Designing a nanobody against a Blastocystis KOW domain protein

The target was a KOW domain-containing protein from Blastocystis, or possibly one domain of it. Its binding site consisted mostly of loops and strands, and mixed nonpolar side chains with positively charged ones.

Target sequence: MVKCLKSGKVVILTAGKYAGKKAVIVKVNEEGDGKYKFPYAVVCGVARPPRKVYTKMSEKAVAKRTSMRVFTKVVNLQHFMPTRYNVEFDFSALPAKEVAPEEKKAALKKIAQTFQQSYLKQNEITKERTKAGVAYLFKKLHF

Starting nanobody: EVQLVESGGGLVQAGGSLRLSCVASGIIDSSYILAWYRQPPGNERDWVATIDEDNIAYADSVKGRFTVSRDNAKNTLYLQMNSLEPEDTATYYCWDDERGIWGQGTLVTVSS

The predicted pose of the binder on its target:
Amino acid sequence: MVKCLKSGKVVILTAGKYAGKKAVIVKVNEEGDGKYKFPYAVVCGVARPPRKVYTKMSEKAVAKRTSMRVFTKVVNLQHFMPTRYNVEFDFSALPAKEVAPEEKKAALKKIAQTFQQSYLKQNEITKERTKAGVAYLFKKLHF
Amino acid sequence: EVQLVESGGGLVQAGGSLRLSCVASGIIDSSYILAWYRQPPGNERDWVATIDEDNIAYADSVKGRFTVSRDNAKNTLYLQMNSLEPEDTATYYCWDDERGIWGQGTLVTVSS
């Protein structure tokens, strides 16, 4: 169980506001610390998934339809279900410590841009397992 | 294309039980990530449960009362619902999280 939990693992959150939503593990702290007295993971997920785009769309329409809202959250390791999927994203823009709301918003905007580019360029991914993980992460719930 | 068809919904009194089925027209084996969602009347669709080869997870509101399972030989996903409450009234949908496919839904009405 625990050895499968590492940066890049795609998980499904099982509690809270984002229950049922997909997220990516940014880091795992199996021991807890002074702020969190339980084993936890920092996750980053998609609050609003991208919309489908077509080859004939303008660049402006593509950018609008694929813009994403992302979130970050500290979750107890018991409050998500790991999947078999993994992705490779650069999360270095996320601050290691608590920061002002403006700084957090800027960091999440950078991550959203990274997610957007990965979505738009998913057919260019050469590692098949990573390509599958990206496709899975951005699969939109439709009605 | 794979299609999902739910069945087993109906009218039941509080405290009762129902078993929902979701039959897939294609192969669903243990590696597929499958889920149940529900949409209460006039509300958004809520996550209920997810299952894959190693794990099962439930929403807090249904833990201990609902059980998800599957029969891969029949390409069927099940939801056993016990101790039903009026708040469980909803259209229940089967979801293939990897193919991005919904079933048509089956209505469950729990009367007090």

All structures and binding outcomes here were computed by a predictive model, and none was measured in an experiment. Residues are numbered sequentially along each chain, not by an antibody scheme.

In the starting model, the binder's CDR1 and CDR2 lay along the target stretch from M81 to Y85, while CDR3 paired acidic side chains with target K22 and R84. Framework residues covered target T14, A19 and G20 and the tail from L141 to F143. Each trial mutated the best design so far, called the template, and was compared with it.

Trial 1 made the mutation D52->W in CDR2, where the aspartate rested against target M81. The change was predicted to be severely damaging, and no reliable binding pose emerged. The bulky indole may have been hard to accommodate in this version of the binder. The starting design remained the template.

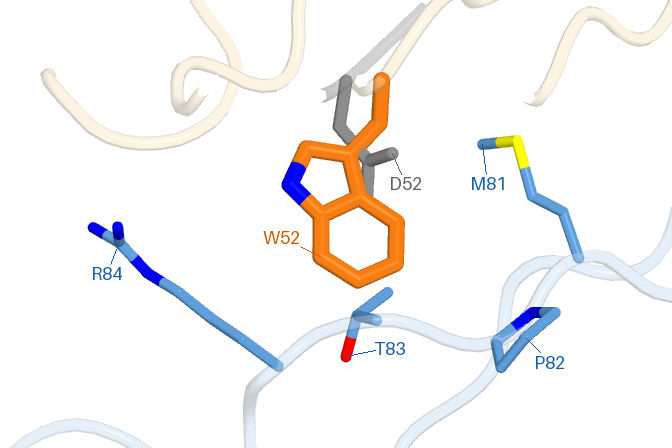
D52->W near target M81, P82, T83 and R84, with the old side chain in gray, the new one in orange and target residues in blue. Dashes in these pictures mark polar contacts in a single prediction; some don't hold up in repeat predictions, and the text doesn't count them.

Trial 2 combined D52->W with S31->W in CDR1. The aspartate touched target M81, and the serine made a backbone hydrogen bond to target R84. The pair was expected to hurt greatly, and the binder could not be placed with confidence. Since D52->W had done the same alone, this revealed little about position 31.

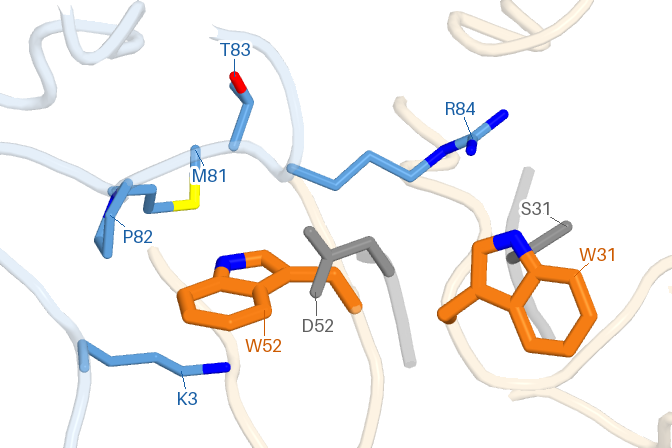
D52->W and S31->W with target K3 and M81 through R84.

Trial 3 introduced S31->G and A57->G, replacing the serine bonded to target R84 and a CDR2 alanine lying against target M81. Together they were predicted to stabilize the complex, and both entered the template. G31 kept the backbone hydrogen bond, which needs no side chain. G57 only grazed target T14 and M81, while binder N55 gained contact with target P82. Glycine's flexibility may have let the loops settle better, but neither mutation could be credited separately.

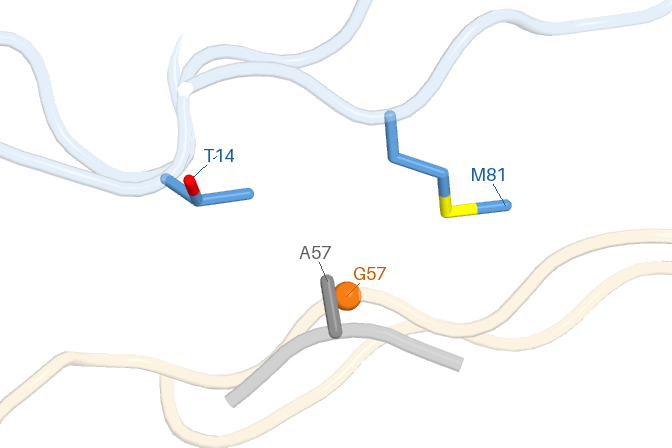
A57->G beside target T14 and M81.

Trial 4 paired I33->V with D52->N. The CDR1 isoleucine nestled against target T83, Y85 and Y136, and the aspartate against target M81. This combination was predicted to destabilize the complex greatly, leaving no dependable pose. Valine is one carbon smaller and may have left a gap by the tyrosines, although the asparagine could also have been responsible.

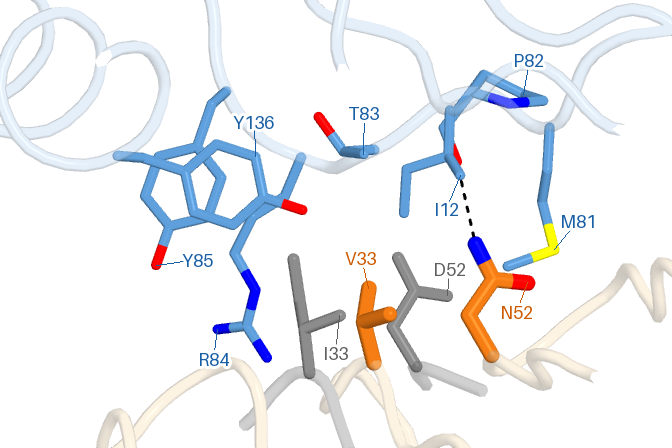
I33->V and D52->N among target residues including M81, T83, Y85 and Y136.

Trial 5 tested G31->W, at the glycine whose backbone bonded to target R84. It was expected to hurt, so glycine stayed. The tryptophan leaned on R84 and binder D60 gained contact with target A15, but the hydrogen bond disappeared. The added packing apparently did not repay the cost of putting a large residue in this loop.

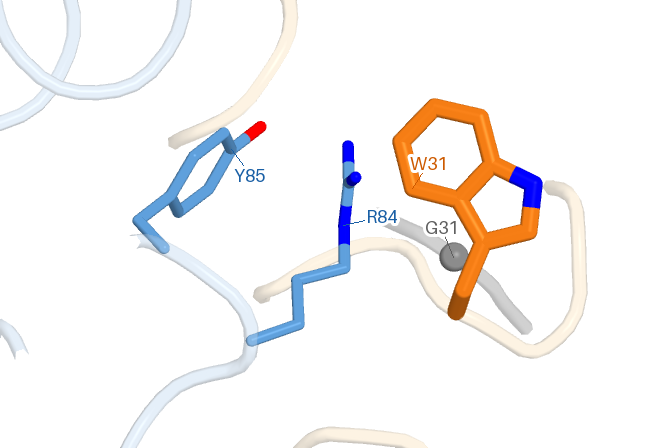
G31->W next to target R84 and Y85.

Trial 6 applied D52->W to the template carrying both glycines, in which the aspartate still touched target M81. The mutation was predicted to be advantageous and was carried forward. The indole spread over target P82, T83 and R84, although binder N55 lost a hydrogen bond to the P82 backbone. Only the glycines distinguished this design from that of trial 1, so one or both probably gave the loops the freedom to seat the ring. The same mutation can have opposite effects in different backgrounds.

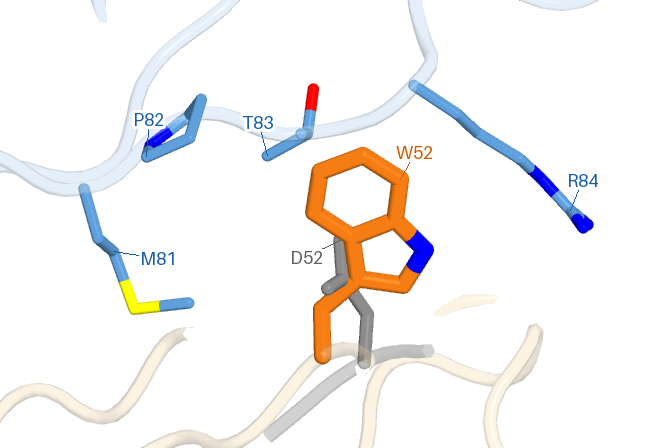
D52->W alongside target M81, P82, T83 and R84.

Trial 7 made G31->Q and D97->E. The glycine by then only brushed target R84, whereas D97 in CDR3 formed a salt bridge with target K22 and both touched and hydrogen-bonded to target Y136. The pair was predicted to be highly damaging, with no trustworthy pose. Glutamate keeps the charge but reaches farther, which may have misaligned these bonds, though the glutamine's share was unknown.

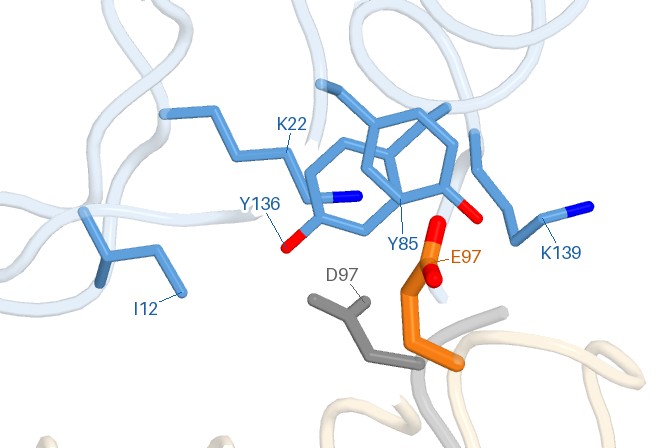
D97->E, overlaid on the earlier design's pose, near target K22, Y85, Y136 and K139.

Trial 8 returned to G31->W, now with W52 present and the glycine in light contact with target R84. It was expected to hurt badly and was not kept. Yet W31 lay against R84 and made a backbone hydrogen bond to it, and binder W52 gained a hydrogen bond to the backbone of target P82. Binder E98 did lose its packing against target Y136, but the contacts did not readily explain so large a penalty.

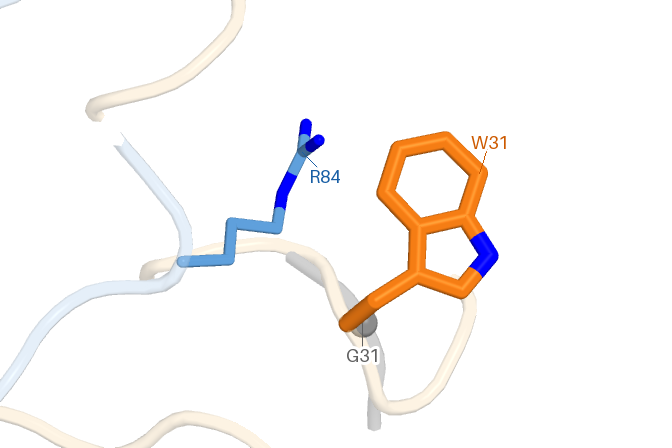
G31->W beside target R84.

Trial 9 introduced E98->Y in CDR3. The glutamate formed a salt bridge with target R84, hydrogen-bonded to target Y85, and lay against both Y85 and Y136. The mutation was predicted to destabilize the complex severely, and the binder's placement became uncertain. A neutral, bulky ring probably could not replace a carboxylate facing arginine.

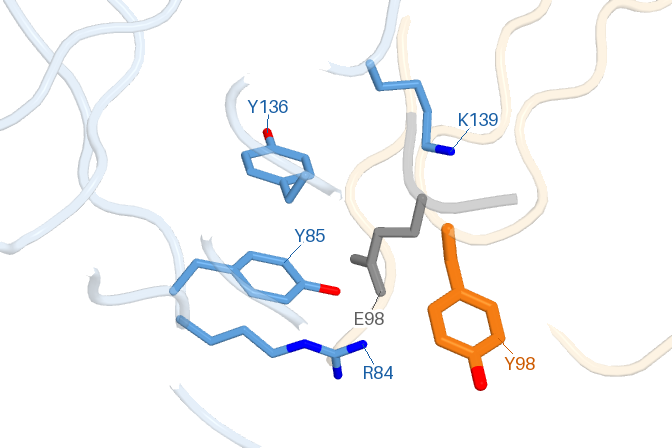
E98->Y, overlaid on the earlier design's pose, with target R84, Y85, Y136 and K139.

Trial 10 made I33->P, at the isoleucine contacting target T83, Y85 and Y136. This was predicted to be very damaging, and no convincing pose was found. Proline has less reach, restricts the backbone and lacks an amide hydrogen, so it may have disturbed both the packing and the local fold.

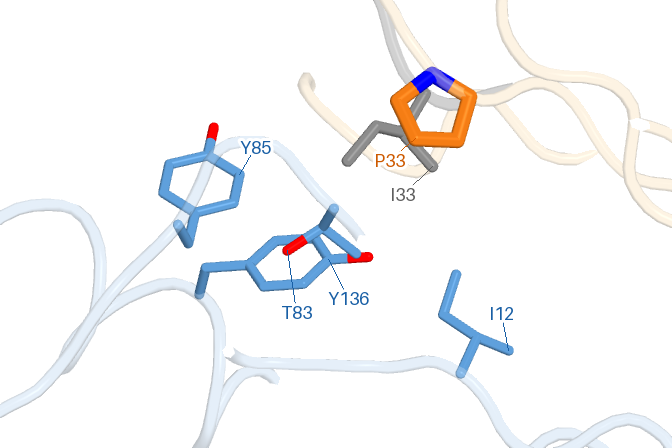
I33->P among target I12, T83, Y85 and Y136.

Trial 11 tested W52->L, replacing the ring that covered target P82, T83 and R84. It was predicted to be tolerated, with about no net change, and the template kept tryptophan. Leucine packed only against T83. Binder I33, T50 and N55 also lost their contacts with target Y85, I12 and P82, respectively. That these losses cost so little suggested that, in this background, nonpolar character at position 52 mattered more than broad coverage.

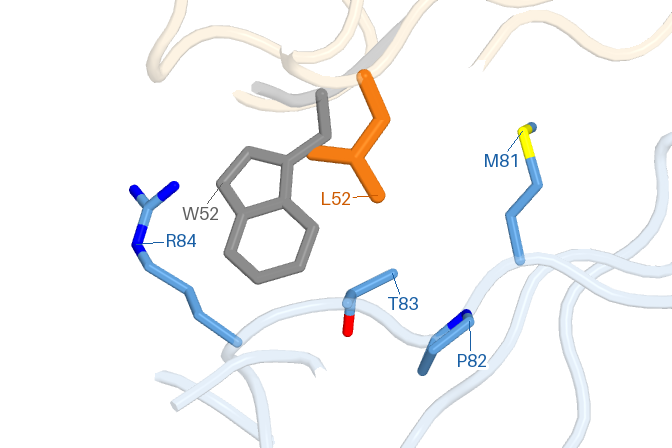
W52->L near target M81 through R84.

Trial 12 made I56->L in CDR2, where the isoleucine had only glancing contact with target M81. The swap was expected to hurt greatly, and it yielded no reliable pose. So faint a contact did not explain the result. Isoleucine branches closer to the backbone than leucine does, and perhaps that helped hold CDR2 in shape.

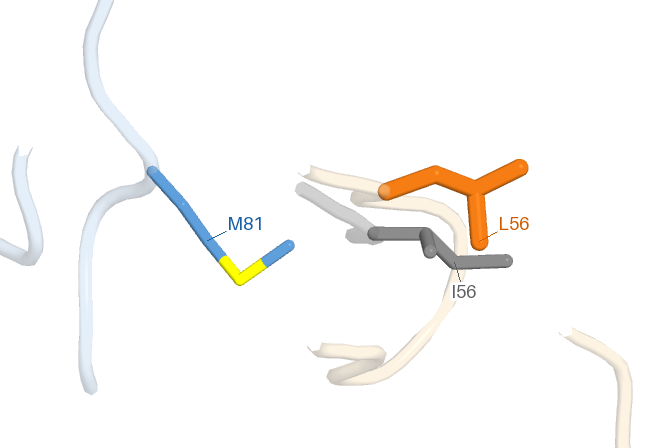
I56->L beside target M81.

Trial 13 introduced I51->M at another CDR2 isoleucine that just reached target M81. The mutation was predicted to be roughly neutral, and the template was unchanged. Methionine made the same marginal contact, consistent with a position that contributed little directly to the interface.

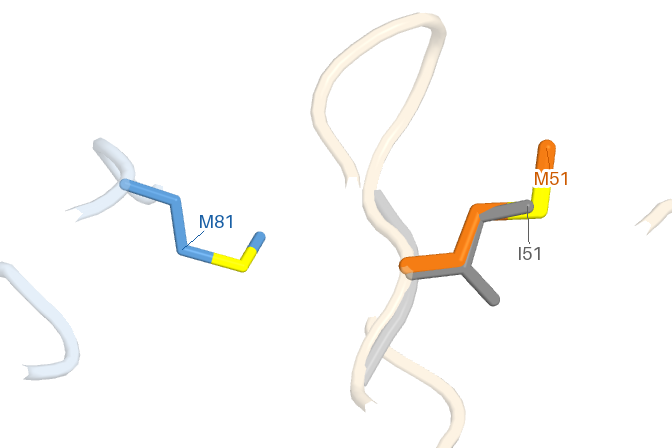
I51->M near target M81.

Trial 14 tested E98->D, shortening the acid that paired with target R84, bonded to target Y85 and rested on Y85 and Y136. It was expected to help and joined the template. Aspartate retained the salt bridge and the hydrogen bond while giving up the packing on the tyrosines. Taken with E98->Y, this suggested that the carboxylate was what counted, and that a shorter side chain held it in place at a smaller cost in flexibility.

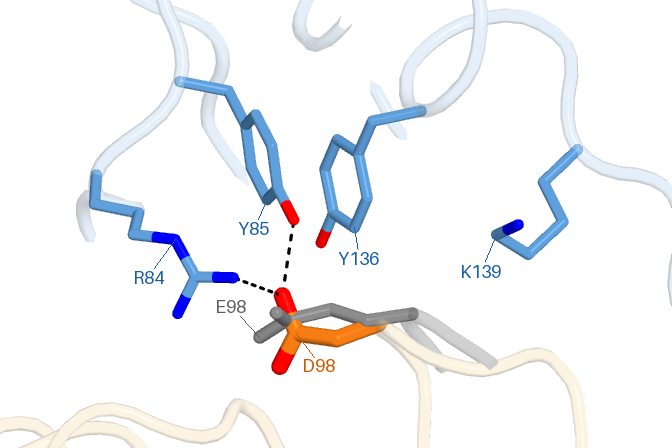
E98->D with target R84, Y85, Y136 and K139.

Trial 15 made T50->R in CDR2, where the threonine sat against target M81. It was predicted to destabilize the complex greatly, gave no credible pose and was dropped. A long, positively charged side chain was probably a poor match for this close, nonpolar contact.

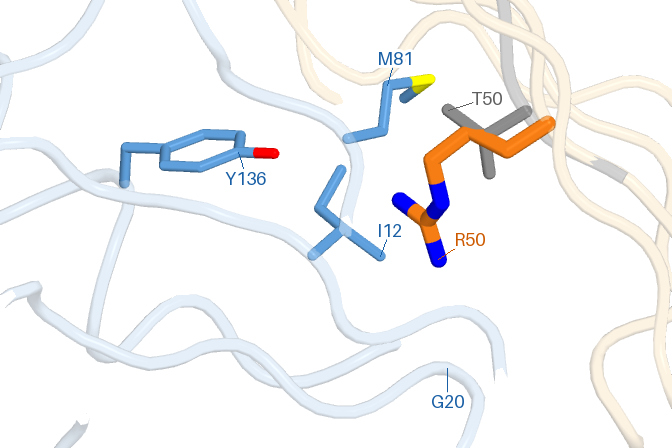
T50->R among target I12, G20, M81 and Y136.

The best design overall came from trial 14 and carried S31->G, D52->W, A57->G and E98->D. It was predicted to be a large improvement on the starting nanobody, and its interface was modelled with confidence.

Final sequence: EVQLVESGGGLVQAGGSLRLSCVASGIIDSGYILAWYRQPPGNERDWVATIWEDNIGYADSVKGRFTVSRDNAKNTLYLQMNSLEPEDTATYYCWDDDRGIWGQGTLVTVSS

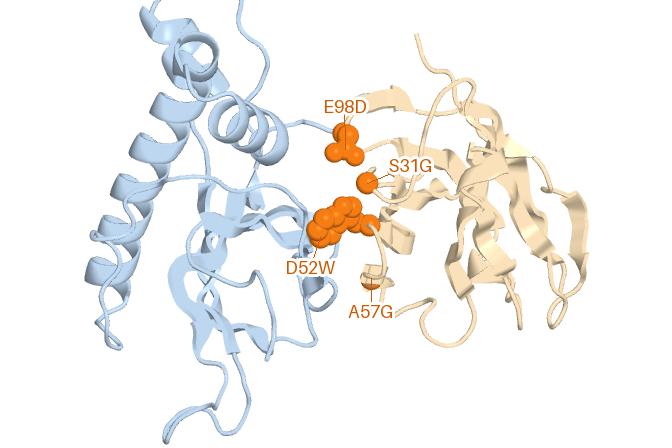
The whole final complex, with the target in pale blue, the binder in pale orange and the side chains that differ from the start as orange spheres.

For this target, the predictions favored short acidic side chains in CDR3, with binder D97 meeting target K22 and Y136, and D98 meeting target R84 and Y85. They favored isoleucine at binder position 33 against target T83, Y85 and Y136, and the compact T50 against target M81. Position 52 suited tryptophan or leucine near target T83, with tryptophan helping only once glycines occupied positions 31 and 57. Other contacts persisted but were never tested by mutation: binder W47 covered target T14, A19 and G20, and binder Y37, R45, W95 and W102 held the target's tail around L141 and F143.

The predictions disfavored tryptophan at binder position 31, proline at 33, arginine at 50, leucine at 56 and tyrosine at 98. Overall, they favored a binder that offered compact acids to the target's K22 and R84 and fitted nonpolar side chains to the surface around them.